Tuning a minibinder against an Xcc1710-like protein

The target was an Xcc1710-like domain-containing protein from Chromatiales, and the sequence used may represent just one domain of it.

Target sequence: MRFTLDNHPTANLVTGLTRDGIHVGERFFGSSLILSASALFADWAATDVATLDLEALAPALQMDPEILILGTGAQIRFPESALYAALAARDIGLEVMDTAAACRTYNVLVTEERPVVAALILS

Starting binder, a 70-residue minibinder: DDDDEINFRDDNLEQLLEDFDRSFEALAEYMFQEADPDFDPSDPENRRILRKVFKAFATIAEIILRRLAR

In silico complex, binder last:
Amino acid sequence: MRFTLDNHPTANLVTGLTRDGIHVGERFFGSSLILSASALFADWAATDVATLDLEALAPALQMDPEILILGTGAQIRFPESALYAALAARDIGLEVMDTAAACRTYNVLVTEERPVVAALILS
Amino acid sequence: DDDDEINFRDDNLEQLLEDFDRSFEALAEYMFQEADPDFDPSDPENRRILRKVFKAFATIAEIILRRLAR
Repeated sequence: MRFTLDNHPTANLVTGLTRDGIHVGERFFGSSLILSASALFADWAATDVATLDLEALAPALQMDPEILILGTGAQIRFPESALYAALAARDIGLEVMDTAAACRTYNVLVTEERPVVAALILS
Repeated sequence: DDDDEINFRDDNLEQLLEDFDRSFEALAEYMFQEADPDFDPSDPENRRILRKVFKAFATIAEIILRRLAR
């Protein structure tokens, strides 16, 4: 049996979603959060997609995404076009989904080792 | 009600396809009906925005299609 010691750290995968929170691996977070394969920003304060801006997304930008997935809660809600413009200027593709869909899509992209960040709103 | 946990530990390609389809349809409806009135898709800067959004969709679609072909 070939054994590879610590080639890659365990990636952050979203393992569960309830109305009360988000499971990441074996951890539970009772608030909105931002994560990538290697980093996590807990207690993200964003609640309103319509007013979301780069300042609110600063933790996501620090994780260096090529794709940013915004999970908007139980229903898909779109931010203003100015946010799309600001992210595109930084070479970031914004994808907007309900939060459950965002979790599934994020996991697939992480598993495929793509530079994805998910910003997940609980609602 | 406490039984409403969604478990993401298993692959669910059918749900991924539904997620992708719903997200793409919602974006199309938003751009057609709810888009910022100042967003002109013939503007070169706005075309750059559209290319980034569509490239991200294309990346997601590629992965889904590869897994379906397995």

The site spanned a target strand around Thr15 and Leu17, a helix carrying Arg104 and Glu112, a strand around Glu95, and a patch including Phe78 and Tyr84. The binder met it with a short strand, a loop and two helices. All structures and effects described here came from a prediction model, and real binding may differ.

Each variant was compared with the baseline, the best design up to that point. Swaps always refer to the binder, and because they came in pairs, their individual effects could only be inferred.

L16T+L27N, both in the first helix, was predicted to boost binding. Leu27 had simply rested against the target's Phe78, whereas Asn27 kept that contact and added a hydrogen bond to the backbone of Val96. Thr16 stayed against the target's Arg104 but gave up Val108. Satisfying a backbone polar group plausibly helped, as may the new contacts that the binder's Tyr30 and Met31 made with the target's Tyr84. This variant became the baseline.

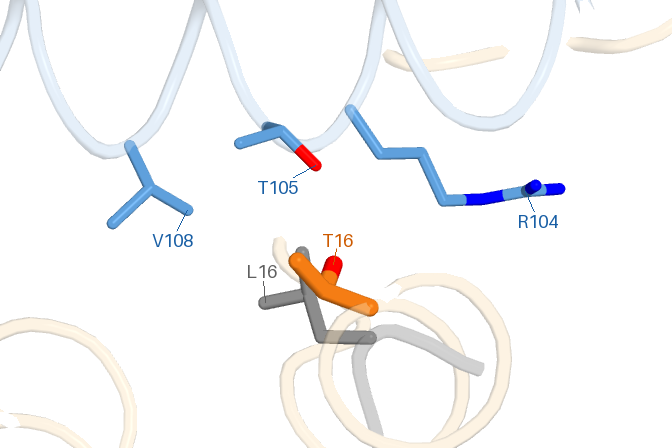
L16T near the target's Arg104, Thr105 and Val108, with the old side chain in gray, the new one in orange and target residues in blue. Dashes in these pictures mark polar contacts in a single prediction; the discussion ignores those that don't recur across predictions.

With D2E+I64R, computed binding fell sharply. Asp2, near the binder's N-terminus, had formed a salt bridge with the target's Arg19, and the longer Glu2 lost it despite having the same charge. Ile64 in the second helix had only grazed the target's Val108, and Arg64 found no lasting partner. The binder's Arg22 also lost its salt bridge to the target's Asp98, so the effects reached beyond the swapped positions.

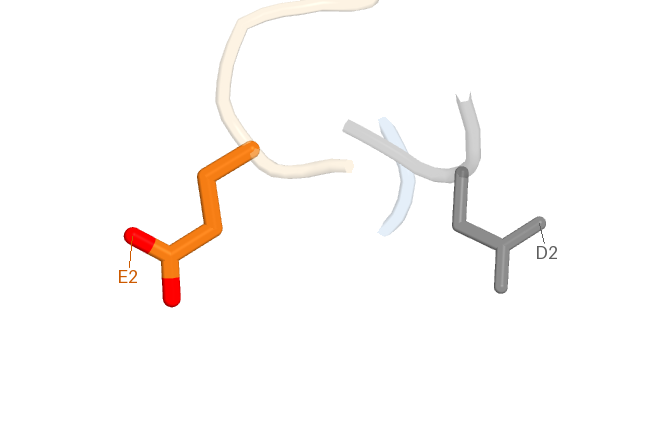
D2E, with the old binder laid onto the new pose and no target residue close enough to draw.

F8W+R9S left the binder less likely to bind, by the model. Phe8, in the loop after the binder's strand, nestled between the target's Val14 to Leu17 stretch and its Cys103 and Arg104. Trp8 touched the same residues but lost the backbone hydrogen bond to Thr15, perhaps because the larger ring displaced the main chain. Ser9 also dropped the contact Arg9 had made with that threonine.

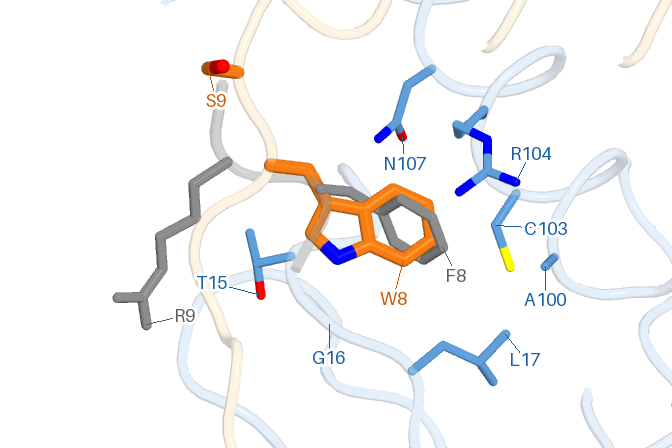
F8W and R9S beside the target's Thr15, Gly16, Leu17, Cys103 and Arg104.

N27Q+R70S made little difference to computed binding, and the baseline stayed. Gln27 preserved the hydrogen bond to the target's Val96 backbone and reached far enough to bond with Tyr84 and Glu95 too. However, the binder's Tyr30, Ile60 and Ile63 each lost a contact, possibly offsetting those gains. Ser70 gave up only Arg70's faint touch on the target's Glu112.

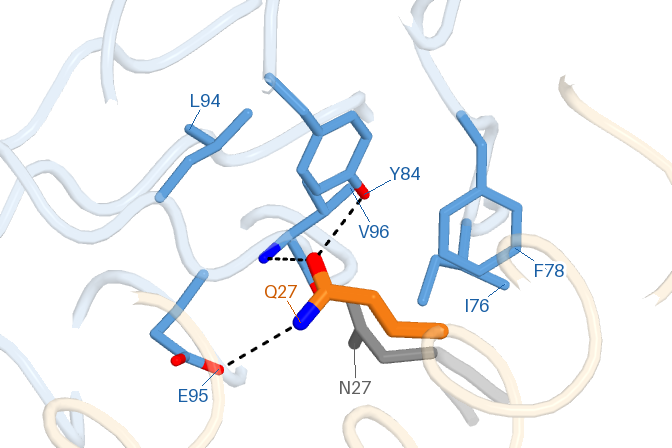
N27Q among the target's Phe78, Tyr84, Glu95 and Val96.

T16D+F57H was predicted to diminish binding greatly. Thr16 had leaned on the target's Arg104, but Asp16 only brushed it and formed no salt bridge, despite the complementary charge. In the second helix, His57 lost the hydrogen bond that position 57 had made with the target's Glu95. Both swaps made their positions more polar without gaining a polar partner, which may explain the cost.

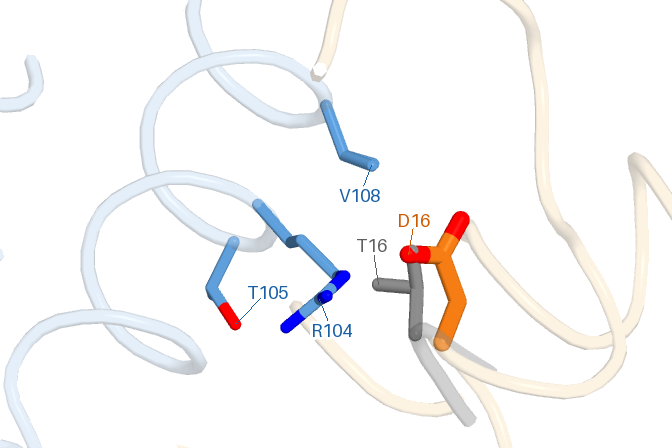
T16D next to the target's Arg104, Thr105 and Val108.

Computed binding went down with F8H+R48N. His8 held none of Phe8's contacts, and the neighboring binder residues loosened too: Glu5 left the target's Thr18, Ile6 lost its backbone bond to Leu17, and Arg9 left Thr15. Position 48, in the second helix, remained marginal near the target's Ala88. The pattern suggested that a hydrophobic side chain at position 8 helped hold the binder's strand in place.

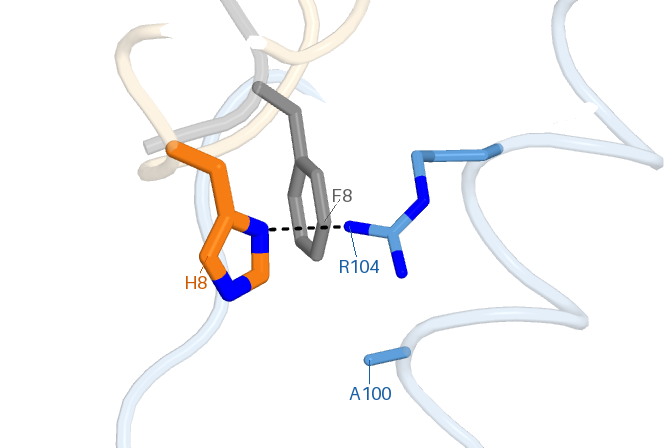
F8H near the target's Ala100 and Arg104, with the old binder laid onto the new pose.

By the model, Y30V+R67H was less likely to bind. Tyr30, in the first helix, had lain against the target's Phe78 and Tyr84 while hydrogen bonding to the Pro79 backbone. Valine, short and without a hydroxyl, kept only Phe78. Near the binder's C-terminus, His67 replaced Arg67's salt bridge to the target's Glu112 with a hydrogen bond. Either loss could have mattered.

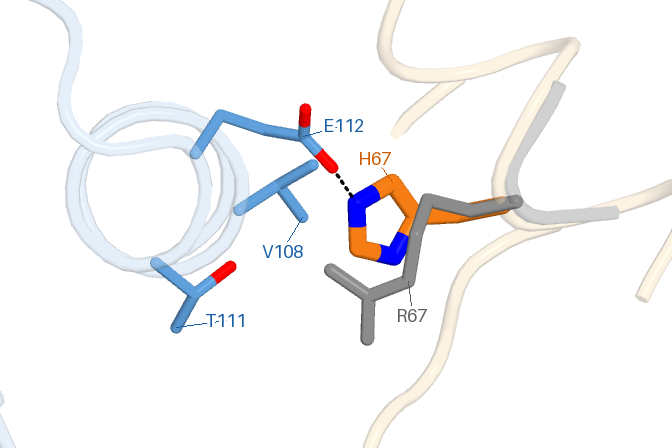
R67H beside the target's Val108, Thr111 and Glu112.

R48K+I63S raised computed binding. Ile63, in the second helix, had sat against the target's Leu109, Glu112 and Arg114. Ser63 let go of Leu109 but hydrogen bonded to Arg114, which also gained a salt bridge from the binder's Glu62 and a contact from its Thr59. A small polar residue may have let that arginine settle in, although the binder's like-charged Arg66 was now close by. Lys48, like Arg48, hardly engaged the target. Both swaps were carried forward.

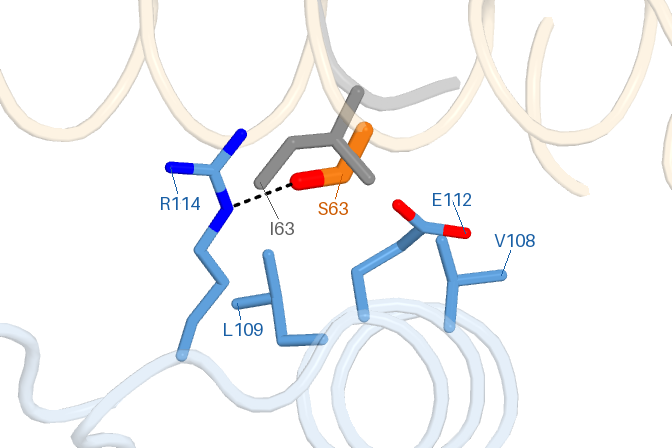
I63S among the target's Val108, Leu109, Glu112 and Arg114.

The model rated I6L+I60T as more likely to bind. In the binder's strand, Leu6 kept both the backbone hydrogen bond and the side-chain contact that Ile6 had made with the target's Leu17. The more visible change was in the second helix, where Ile60 had pressed against the target's Glu95, Thr105 and Leu109. Thr60 instead hydrogen bonded to Glu95, and a hydroxyl plausibly suited that carboxylate better than a hydrocarbon did. This became the new baseline.

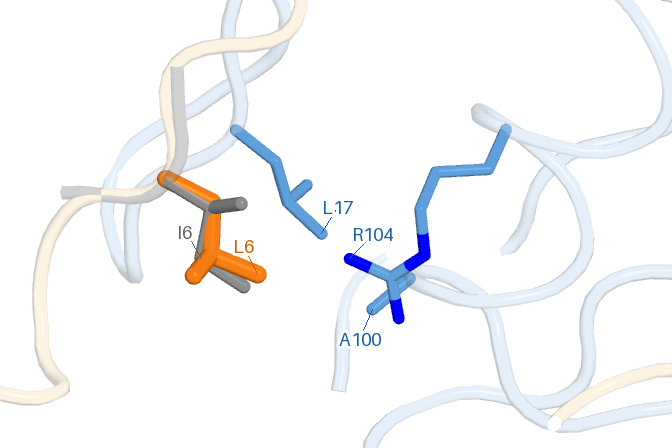
I6L near the target's Leu17, Ala100 and Arg104.

F8L+T59I left predicted binding essentially unchanged and was not adopted. Leu8 lost Phe8's contacts with the target's Leu17 and Arg104, but retained Val14, Thr15, Gly16 and Cys103, along with the backbone bond to Thr15. Ile59 touched the target's Ile67 and Arg114 just as Thr59 had. Apparently an aromatic ring was not essential at position 8.

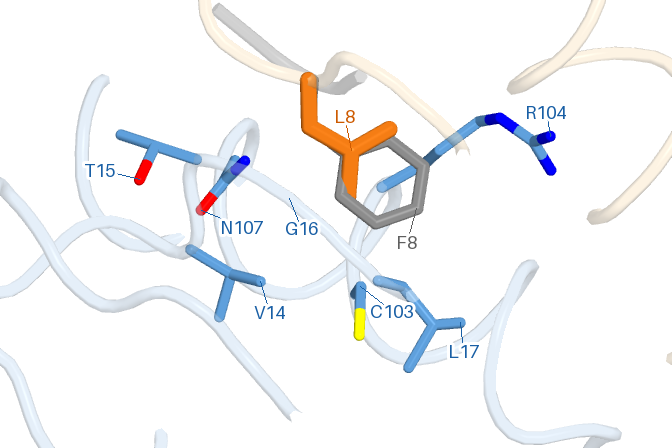
F8L beside the target's Val14, Thr15, Gly16, Leu17, Cys103 and Arg104.

S23V+A56P sent computed binding steeply down. Val23 touched the target's Met97, as Ser23 had. Ala56 had fitted against the target's Ile67, Gly93 and Glu95, and Pro56 lost Ile67, while the binder's Ile49, Lys52 and Val53 each shed a contact. Proline cannot donate a helical backbone hydrogen bond, so distortion of the second helix was a likely cause.

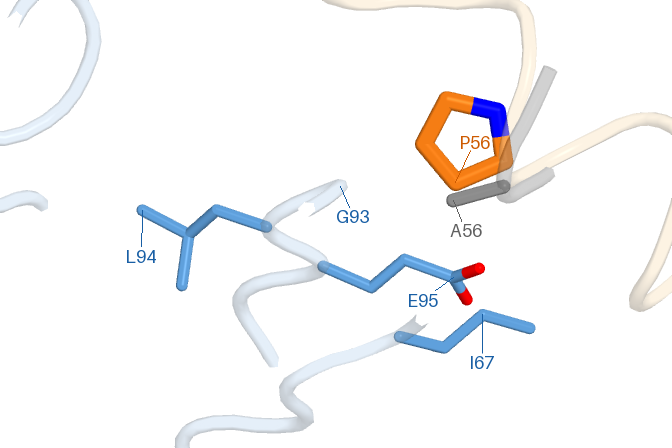
A56P against the target's Ile67, Gly93, Leu94 and Glu95.

For L6V+K52N, computed binding held about level, so the baseline stood. Val6 maintained the backbone bond to the target's Leu17 but lost the side-chain contact. Asn52 traded Lys52's salt bridge with the target's Asp91 for a hydrogen bond to the Ala88 backbone. The binder's Lys48, a helical turn away, took over the bridge to Asp91 and may have compensated.

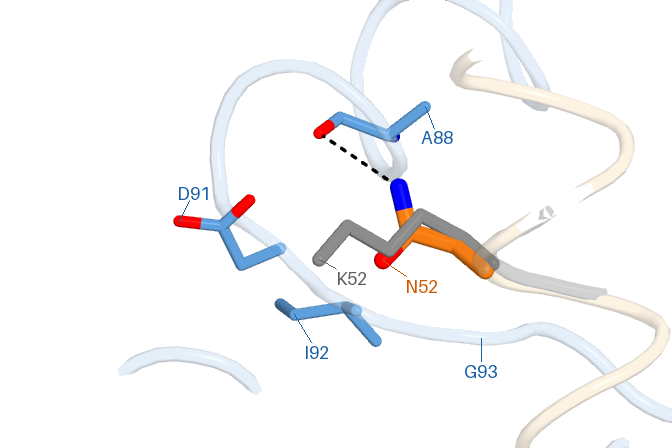
K52N near the target's Ala88, Asp91, Ile92 and Gly93.

V53I+T60N made binding far less likely, by the model. Val53 had rested on the target's Tyr84, yet the larger Ile53 made no lasting contact. Asn60 lost Thr60's hydrogen bond to the target's Glu95 and only skimmed the surrounding surface. Both swaps were chemically mild, which suggested that this face of the second helix depended on precise shape.

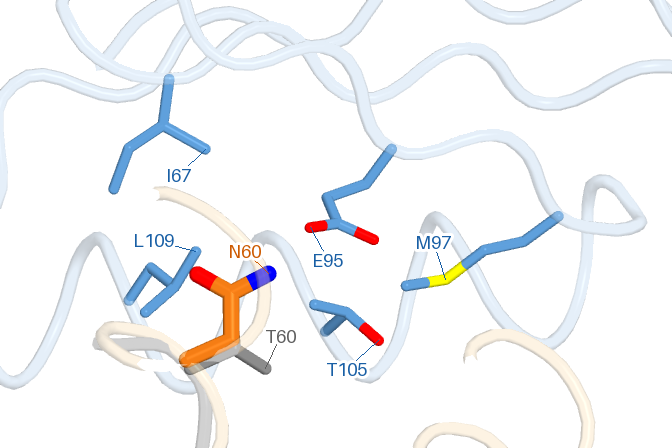
T60N among the target's Ile67, Glu95, Met97, Thr105 and Leu109.

R22L+A26V had no appreciable effect on predicted binding and was set aside. Leu22 gave up Arg22's salt bridge with the target's Asp98, while Val26 met the target's Phe78 as Ala26 had. That first-helix salt bridge therefore looked dispensable, unless the larger valine made up for it.

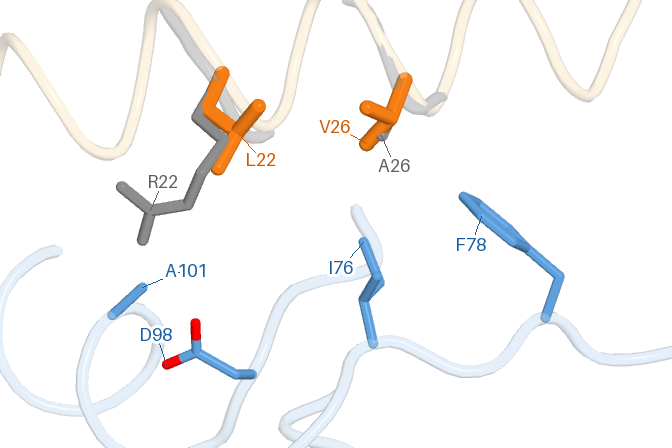
A26V and R22L near the target's Ile76, Phe78, Asp98 and Ala101.

F8N+K48F was predicted to diminish binding severely. The model could not place this binder with confidence, so there were no new contacts to interpret. Phe48 replaced a lysine lying against the target's Ala88, and Asn8 put a small polar group where Phe8 had sat between the target's strand and helix. Given the loosening seen with His8, position 8 was the likelier cause.

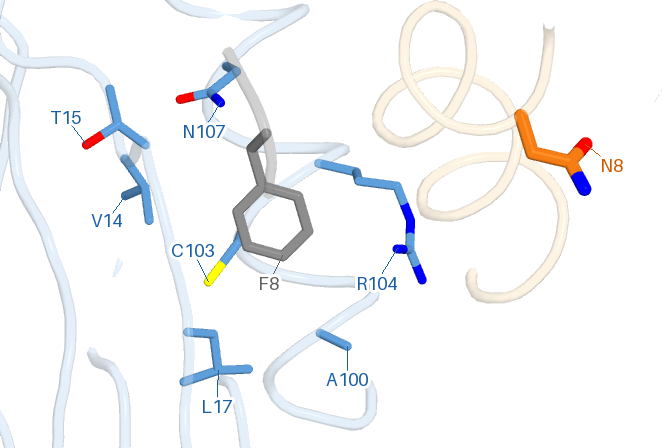
F8N near the target's Val14, Thr15, Leu17, Cys103 and Arg104, with the variant laid onto the earlier design's pose.

Computed binding dropped with V53A+S63Y. Ala53 was apparently too short to reach the target's Tyr84. Tyr63 still hydrogen bonded to the target's Arg114 and added contact with Leu109, but the binder's Thr59 and Glu62 both lost their hold on Arg114. As with Ile63, a bulky residue here seemed to keep those neighbors from the arginine.

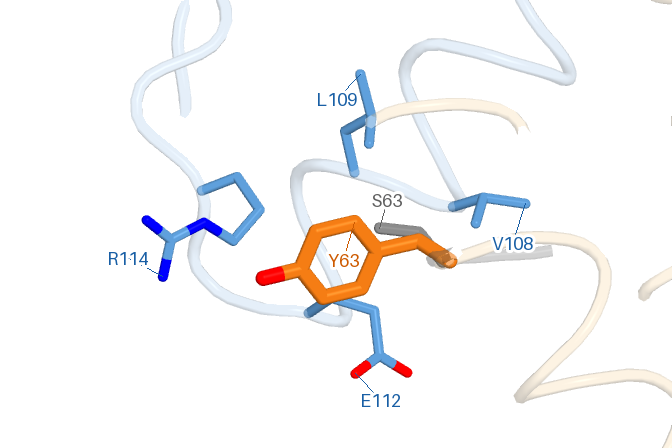
S63Y among the target's Val108, Leu109, Glu112 and Arg114.

Q15Y+R67Y was much less likely to bind, according to the model. Tyr15 lay against the target's Arg104 as Gln15 had, but the binder's Thr16 lost that contact, and its Phe8 lost the backbone bond to the target's Thr15. Tyr67 touched the target's Val108 and Thr111 while abandoning Glu112. Crowding near the binder's loop and the loss of a positive charge near Glu112 were both possible causes.

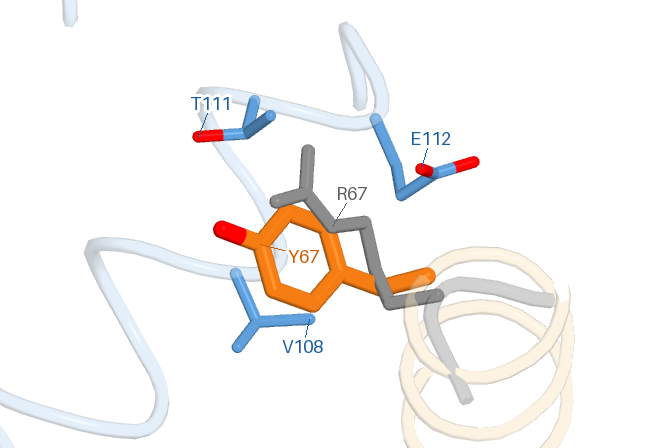
R67Y beside the target's Val108, Thr111 and Glu112.

D19E+R67E brought a large fall in computed binding. Glu19 kept Asp19's contact with the target's Ala101 and its salt bridge to Arg104. Glu67, however, lost Arg67's contacts with the target's Thr111 and Glu112, and the whole binder shifted. Repulsion from Glu112 could have driven this, as could the extra length at position 19.

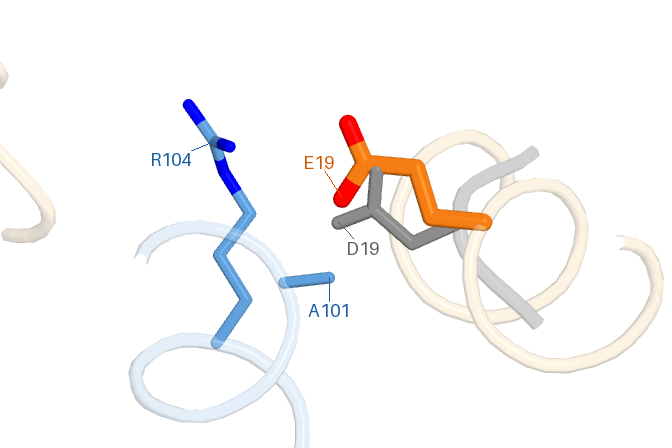
D19E next to the target's Ala101 and Arg104.

E5Q+S23L was predicted to diminish binding. Gln5, in the binder's strand, still touched the target's Thr18, and Leu23 still touched Met97, so the contacts did not explain the decline. Both Val23 and Leu23 had appeared in variants with lower computed binding, hinting that serine suited this spot, though neither was tested alone.

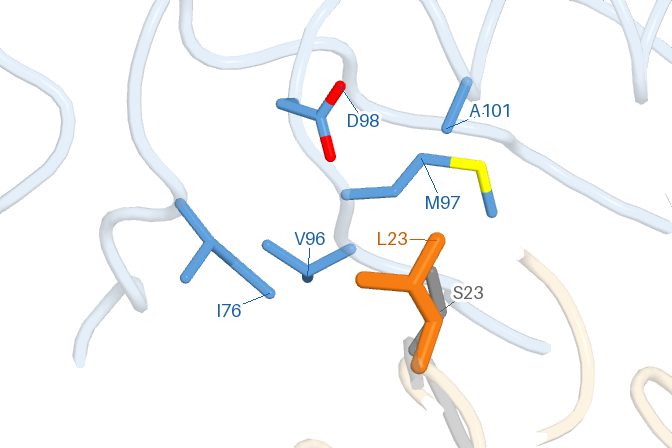
S23L among the target's Ile76, Val96, Met97, Asp98 and Ala101.

The best design overall carried I6L+L16T+L27N+R48K+I60T+I63S. It was predicted to bind far better than the starting binder, and its interface was modelled with confidence.

Final sequence: DDDDELNFRDDNLEQTLEDFDRSFEANAEYMFQEADPDFDPSDPENRKILRKVFKAFATTAESILRRLAR

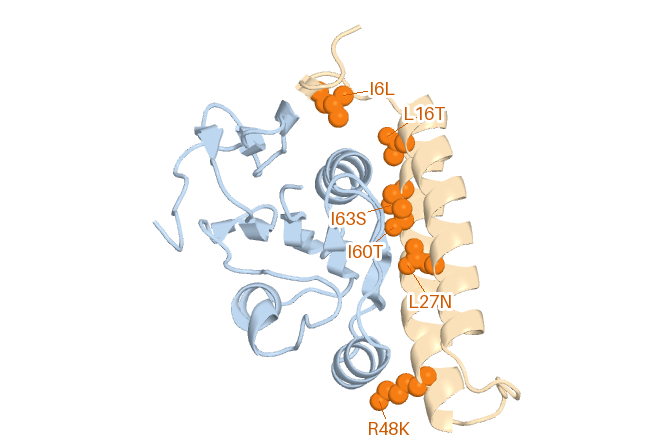
The final complex, with the target in pale blue, the binder in pale orange and side chains that differ from the start as orange spheres.

For this target, the predictions favored a hydrophobic anchor at binder position 8, either phenylalanine or leucine, with the backbone at positions 6 and 8 bonded to the target's Leu17 and Thr15. Along the first helix, they favored an amide at 27 for the target's Val96 backbone and tyrosine at 30 for its Phe78, Pro79 and Tyr84. The binder's Asp19 paired with the target's Arg104, while Ser23 sat against Met97.

Along the second helix, the predictions favored valine at 53 against the target's Tyr84, alanine at 56, and small hydroxyl-bearing residues facing charged groups: threonine at 60 for Glu95 and serine at 63 for Arg114. They also favored keeping arginine at 67 beside the target's Glu112, with a lysine at 48 or 52 available for Asp91.

The features to avoid, as far as paired swaps could show, were polar or oversized residues at 8, aspartate at 16, proline within the second helix, larger hydrophobic groups at 23 and 63, and a negative charge at 67. In the model, well-placed hydrogen bonds around a retained hydrophobic anchor served better than added bulk.